The target is a TrmB N-terminal domain-containing transcription regulator from Archaea.

Target sequence: MKSKAAHHTQNLLKKLGFSESDSAVLTALILSDEPMTAGELSRSTGYSPASISLSLMRLRRHYLVEKARRGGRNVYWPSKGLAESFNMFVRELLEGHIRPFLRTLDEEDKGERALDKLRKELKCLEGSLRRLIEGV

Starting binder sequence: NDDEEDELDPNSPSAQRKFRGVLGRAFFILFMEGKQEAIAYLEEVLASGEIRSPDLRRALRVFLRYLRQ

Predicted complex (target, then binder):
């Protein structure tokens, strides 16, 4: 069953440029208490084994997911920094980057039409990060 | 029906998708690798011509200014 945290995490990852399948796989791993097999990921996310394999390959290429063998099966988990600090990542991105950047735009570039899309996207990210903090 | 002409318009769906993707990836790189790597990525995007709209290119330069502070 999808939790509120899973929903918001997937939405944030999609906004950060991950595909739907990569977002679902990484979310499952971040929120899991234990390493997961590809079969468990397929059942948890609803994506086919082929899609899971491709997602794991891409996520490992970017050093977001680690793999080991356990009892003849591959198990996967998020990289140590990501697993241990996801809440800190969300807070630092929101408070350390998004909010200060929005303040700078409002103070130094107020009313500039060329920046309307940047403001819109930053406000969208702010809302997503805020919901993750509040829903946890 | 010409996607290339639509990319000059900052409000077109194609231009918006590319811009959103660039912003998201830049923030992700900022978190995972750091400020200098995010700057290098945005410089590469601007050099490549991937973002064609003058308004969106200006927005990326403002983002670079922020990162360089």

All structures and outcomes here are computed rather than measured, so real binding may differ.

Problem: If F63Y goes into the starting binder, is the complex with the target predicted to be more or less stable?

Solution: Less stable. F63, in the binder's fourth helix, rests against target F101, and with tyrosine there the binder has no reliable placement. The added hydroxyl probably sits poorly in a nonpolar contact. The starting design remains the current lead.

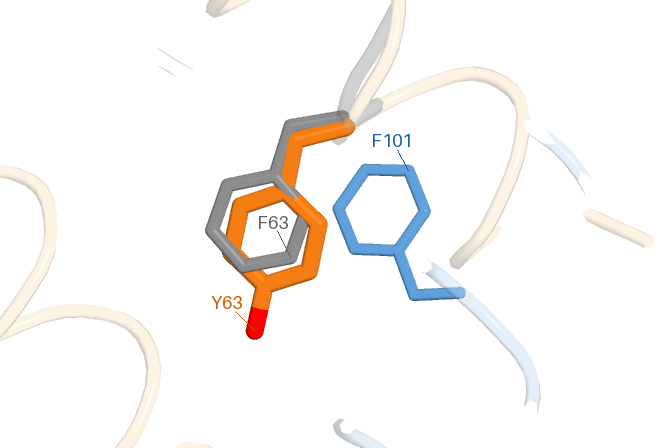
F63Y is overlaid on the earlier pose near target F101, with the old side chain gray, the new one orange and target residues blue. Dashes in these pictures mark polar contacts in a single prediction; the text counts only contacts that most of the models share.

Problem: Consider R20N+D55Y. Does it raise, lower or preserve predicted binding?

Solution: It lowers it. R20, in the binder's second helix, lies against target E121 and forms a salt bridge with it, while D55, in the fourth, only grazes target A114. The mutant's position is uncertain. Neutral asparagine cannot replace the charge pairing, though the bulky tyrosine may also contribute.

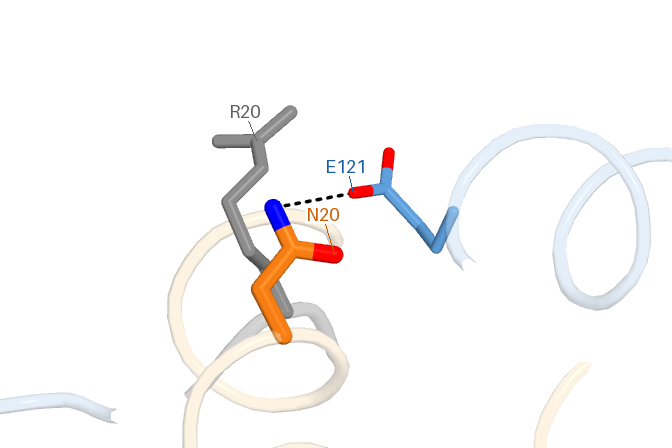
R20N is shown with target E121.

Problem: Is predicted binding increased, decreased or unchanged by F19R+G24N?

Solution: Decreased. In the binder's second helix, F19 lies across target K117, L118 and E121, and G24 brushes target K15 and L16. No dependable arrangement emerges for the mutant. Arginine brings positive charge near the target's lysine, and asparagine needs more room than glycine, so either could be responsible.

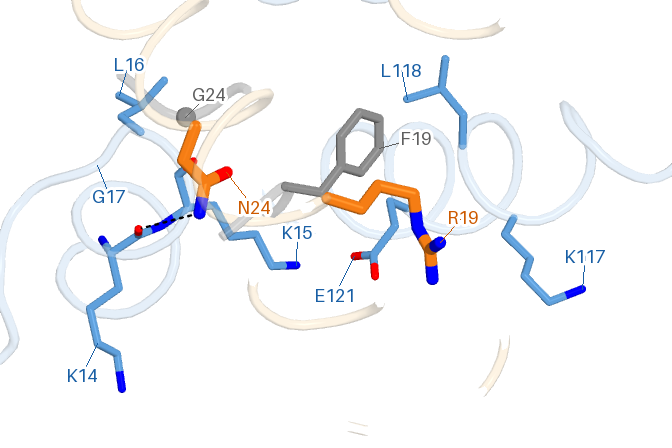
F19R+G24N is shown with target residues including K15, L16, K117, L118 and E121.

Problem: With F27M+L30A in the binder, is the modelled complex more or less stable?

Solution: Less stable. Binder F27 nestles among target L93, H97, I98, F101 and L122, and L30, a turn further along the second helix, also meets H97. The mutant docks without confidence. Trading a ring for a flexible chain while shortening the leucine plausibly leaves this largely hydrophobic patch underfilled.

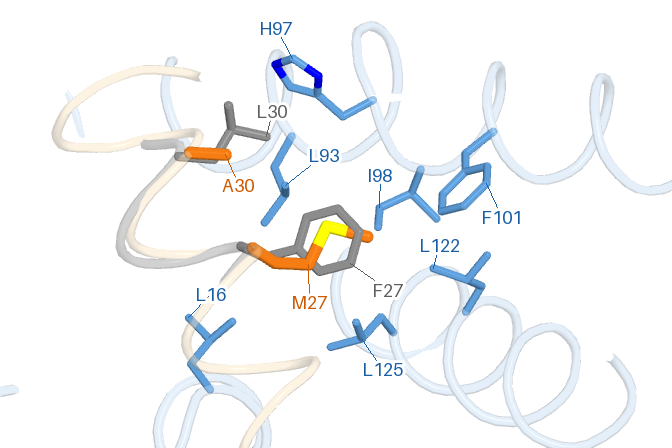
F27M+L30A is overlaid on the earlier pose with target residues including L93, H97, I98, F101 and L122.

Problem: Does F19Y+R58E raise, lower or preserve the expected binding?

Solution: It lowers it, leaving the binding mode unresolved. Tyrosine keeps the ring that binder F19 sets against target K117, L118 and E121, but adds a hydroxyl. R58, in the binder's fourth helix, forms a salt bridge with target E112, and glutamate would turn that attraction into repulsion. The charge reversal is a reasonable suspect, but it is not tested alone.

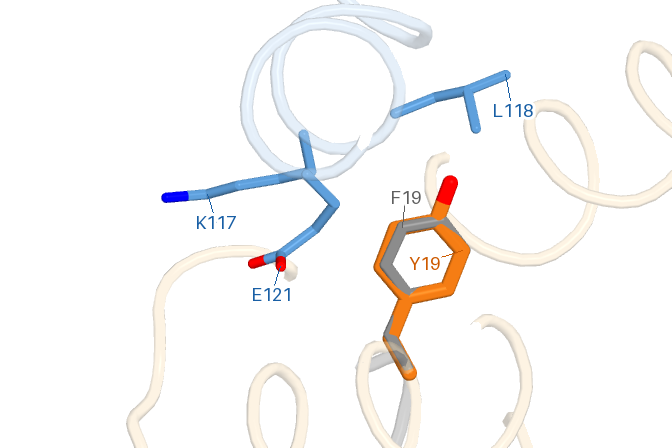
F19Y is overlaid on the earlier pose beside target K117, L118 and E121.

Problem: Classify the predicted effect of M32V+V62W on binding as increased, decreased or unchanged.

Solution: Decreased. M32, in the binder's second helix, makes only glancing contact with target L64, while V62, in the fourth, sits against target L115. The mutant has no well-defined fit. Tryptophan may be too large for the valine's space, and the second mutation puts in a β-branched residue less suited to a helix than methionine.

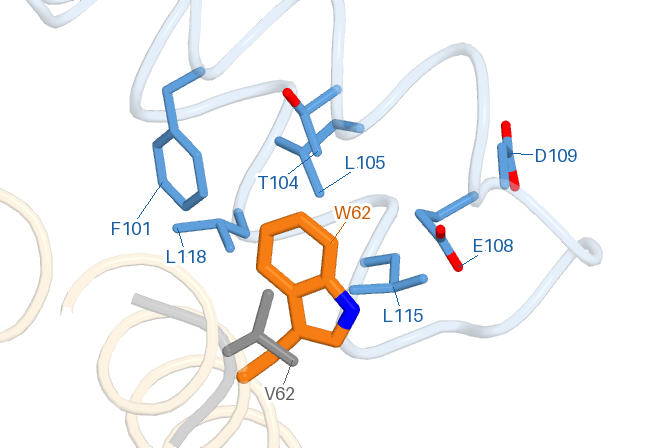
V62W is shown with target residues including F101, L105, L115 and L118.

Problem: Would P10W+F27L make the predicted complex more or less stable?

Solution: Less stable, with no trustworthy pose. P10, in a binder loop, just reaches target K117, and tryptophan removes proline's restraint on the backbone. Leucine at 27 stays hydrophobic but offers less surface than phenylalanine to the patch around target I98, F101 and L122. This suggests the ring matters, although both replacements of F27 come with another mutation.

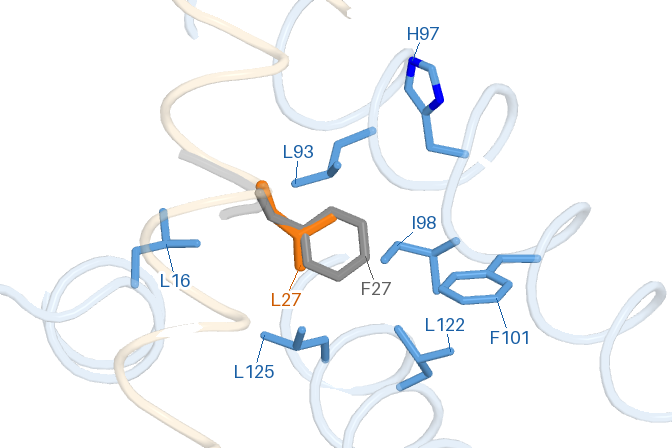
F27L is shown with target residues including L93, H97, I98, F101 and L122.

Problem: Consider G24A+V62I. Is modelled binding raised, lowered or preserved?

Solution: Preserved, more or less. Binder G24 only skims target K15 and L16, whereas alanine meets target L125. Isoleucine at 62 keeps the valine's contact with target L115 and extends to A114 and L118.

The binder also shifts. Its P10 backbone gains a hydrogen bond to target K117, and its F31 reaches target H62 and H97. In exchange, binder F27 leaves target L93, binder F28 leaves target L64, and binder R65 loses its salt bridge to target D109. Gains and losses appear to cancel, and neither mutation is carried forward.

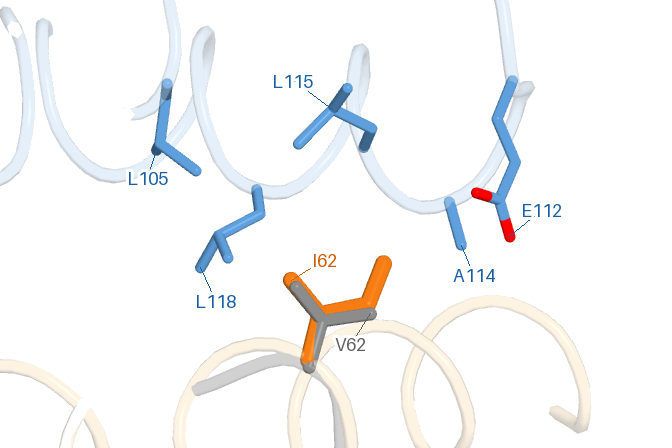
V62I is shown with the old binder overlaid on the new pose, near target residues including A114, L115 and L118.

Problem: Does F28Q+L56I leave predicted binding increased, decreased or unchanged?

Solution: Decreased. F28, in the binder's second helix, covers target F18 and L64, and L56, in the fourth, leans on target K117. Where the mutant sits is unclear. Polar glutamine seems a poor partner for those hydrophobic residues, though isoleucine's different branching could also disturb the fit.

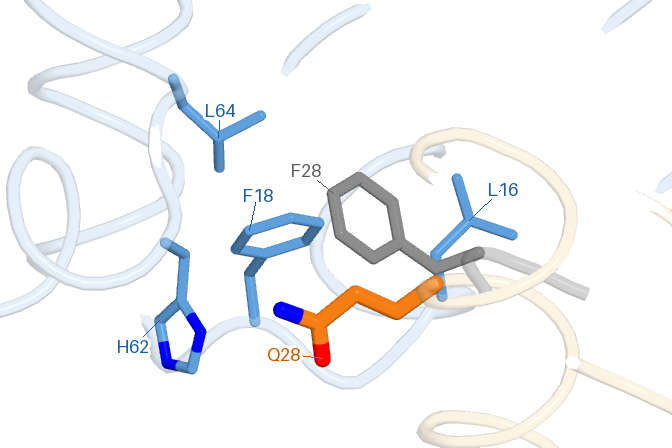
F28Q is shown with target L16, F18, H62 and L64.

Problem: If the binder carries L56I+R65N, is the computed complex more or less stable?

Solution: Less stable, and the placement is unreliable. Asparagine cannot supply the salt bridge from R65, in the binder's fourth helix, to target D109. However, L56I, beside target K117, is shared with the previous mutant and could account for both results.

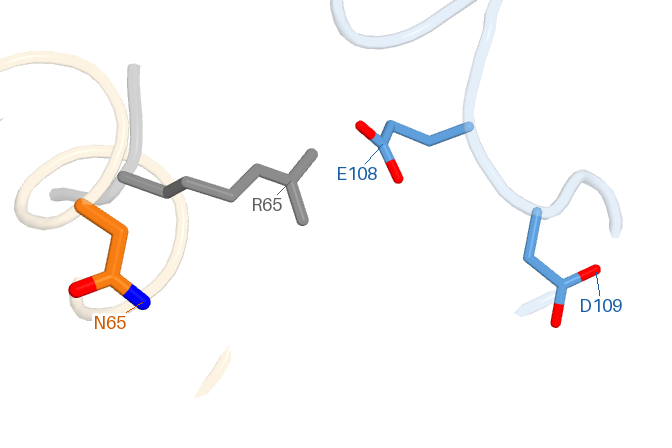
R65N is shown with target E108 and D109.

Problem: Does R25L raise, lower or preserve predicted binding to the target?

Solution: It lowers it. R25, in the binder's second helix, has only a faint contact with target L16, yet the leucine mutant finds no convincing position. So slight a contact does not explain the loss.

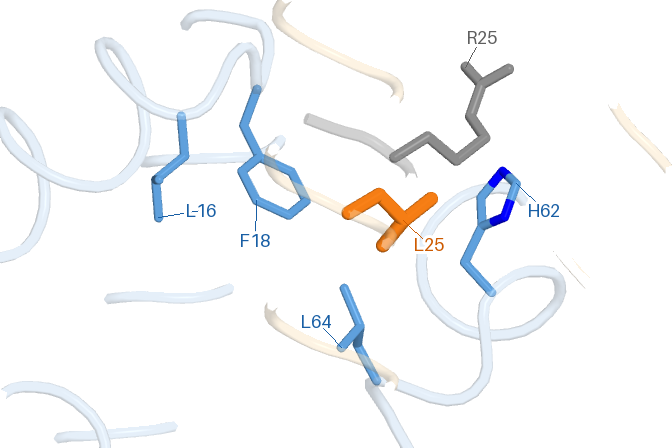
R25L is shown with target L16, F18, H62 and L64.

Problem: Is the expected binding increased, decreased or unchanged with R20V?

Solution: Decreased, with the docking left in doubt. Valine has neither the reach nor the charge with which binder R20 engages target E121. As a lone mutation, it shows that this position matters, and together with the earlier asparagine mutant it points to the salt bridge as a likely reason.

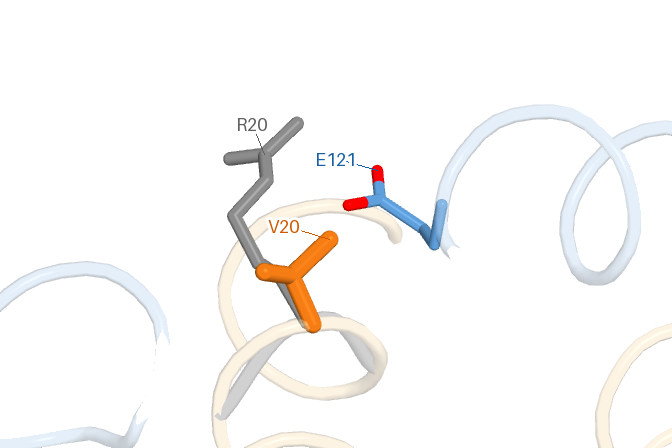
R20V is overlaid on the earlier pose beside target E121.

Problem: Does D55N+V62N give a more or less stable complex in the prediction?

Solution: Less stable. Binder D55, only just in touch with target A114, loses its charge, and binder V62, against target L115, becomes polar. No clear binding mode results. Since the mutant with isoleucine holds level while those with tryptophan or asparagine fall back, position 62 may prefer a modest aliphatic side chain, although each has an accompanying mutation.

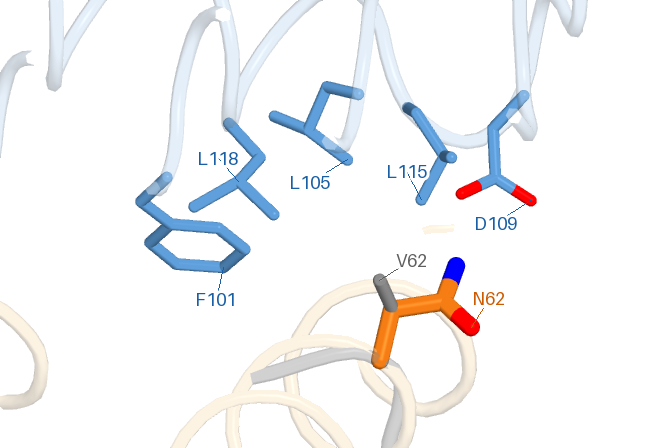
V62N is overlaid on the earlier pose with target residues including L105, L115 and L118.

Problem: Consider Y66F. Does it raise, lower or preserve modelled binding?

Solution: It raises it greatly. Y66, in the binder's fourth helix, touches target F101 and hydrogen-bonds to the backbone of target H97. Phenylalanine gives up that bond but keeps F101 and adds target T104, L105, E108 and L115. Without a hydroxyl to satisfy, the ring can apparently settle into a broader, largely nonpolar site.

The pose shifts too. The binder's P10 backbone hydrogen-bonds to target K117, while its R20 and L23 reach target C124 and L122, respectively. Binder F19 parts from target L118, binder F27 parts from target L93, and R20 no longer lies flush against target E121. The Y66F mutant becomes the current lead.

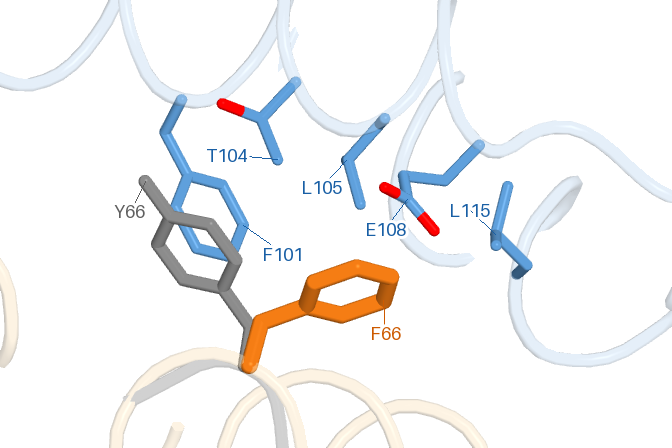
Y66F is shown with the old binder overlaid on the new pose, among target F101, T104, L105, E108 and L115.

Problem: Classify predicted binding as increased, decreased or unchanged when F28L+F31H is added to the current lead.

Solution: Increased, by a large margin. In the current lead, binder F28 contacts target F18 and F89; leucine keeps both and adds target L64. Binder F31, a turn along the second helix, contacts target F89, E92, L93 and H97; histidine lets go of E92, keeps the rest and hydrogen-bonds to H97.

Nearby, binder R25 gains a backbone-to-backbone hydrogen bond with target L16 and settles against target F18, while binder I29 takes over from M32 at target H62. Leucine, unlike the earlier glutamine, keeps position 28 hydrophobic, and histidine offers a ring with a polar edge. Either or both may drive the gain, and both are carried into the current lead.

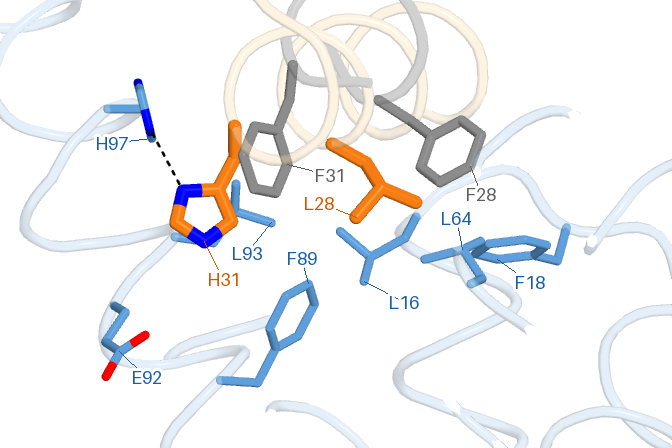
F28L+F31H is shown with target residues including F18, L64, F89, L93 and H97.

Problem: If R61E goes into the current lead, is the complex predicted to be more or less stable?

Solution: Much less stable. Neither arginine nor glutamate at this position in the binder's fourth helix makes a lasting contact with the target, so the contacts offer no explanation. The charge reversal might act through the binder's own fold or through longer-range electrostatics. R61 is kept.

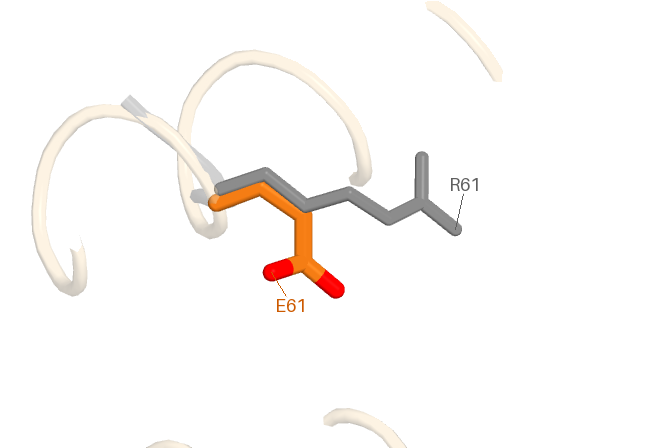
R61E is shown with no target residue close enough to be drawn.

Problem: Does D55E raise, lower or preserve the current lead's expected binding?

Solution: It lowers it sharply. In the current lead, binder D55 forms a salt bridge with target R113, whereas the longer glutamate lies against target K117 instead. Binder R25 also loses its hydrogen bonds to the backbone of target L16 and G17, and binder M32 leaves target L64. The charge is the same, so the pairing probably depends on aspartate's length. D55 is kept.

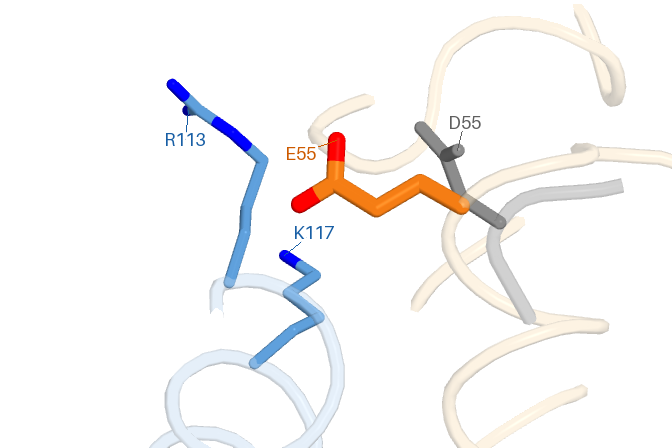
D55E is shown with target R113 and K117.

The best design overall carries F28L+F31H+Y66F. It is predicted to bind far better than the starting design, and its interface is modelled with confidence.

Final binder sequence: NDDEEDELDPNSPSAQRKFRGVLGRAFLILHMEGKQEAIAYLEEVLASGEIRSPDLRRALRVFLRFLRQ

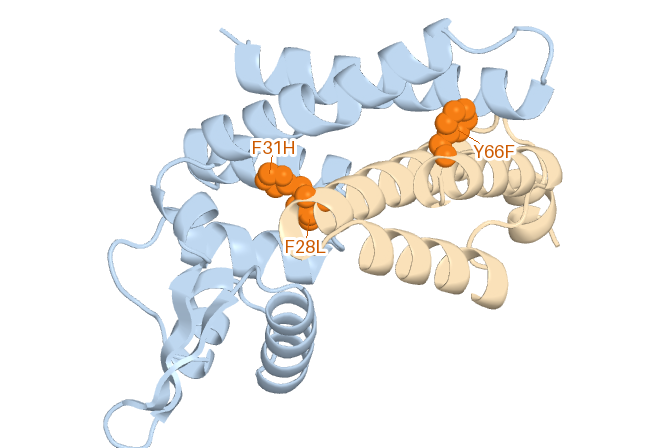
The whole final complex is shown with the target pale blue, the binder pale orange and the side chains that differ from the start as orange spheres.

Against this target, the predictions favor a hydrophobic core supplied by the binder's second and fourth helices. Phenylalanines at binder positions 27, 63 and 66 gather around target F101, and at 63 and 66 the plain ring is preferred to tyrosine. Binder L23 and a modest aliphatic residue at 62 cover target L118. Leucine at 28, facing target F18, L64 and F89, is favored in combination with histidine at 31, which hydrogen-bonds to target H97.

Around this core, the predictions favor well-placed polar partners: binder R20 with target E121, binder D55 with target R113, binder R65 with target E112, and the binder's P10 backbone and N11 with target K117. They argue against adding polar groups near target F101, lengthening D55 or replacing R20 with a short neutral residue. Less certainly, they discourage shrinking F27, making position 28 polar, or making position 62 bulky or polar. They also favor keeping binder R25 and R61, since replacing either weakens predicted binding even when it has little or no contact with the target.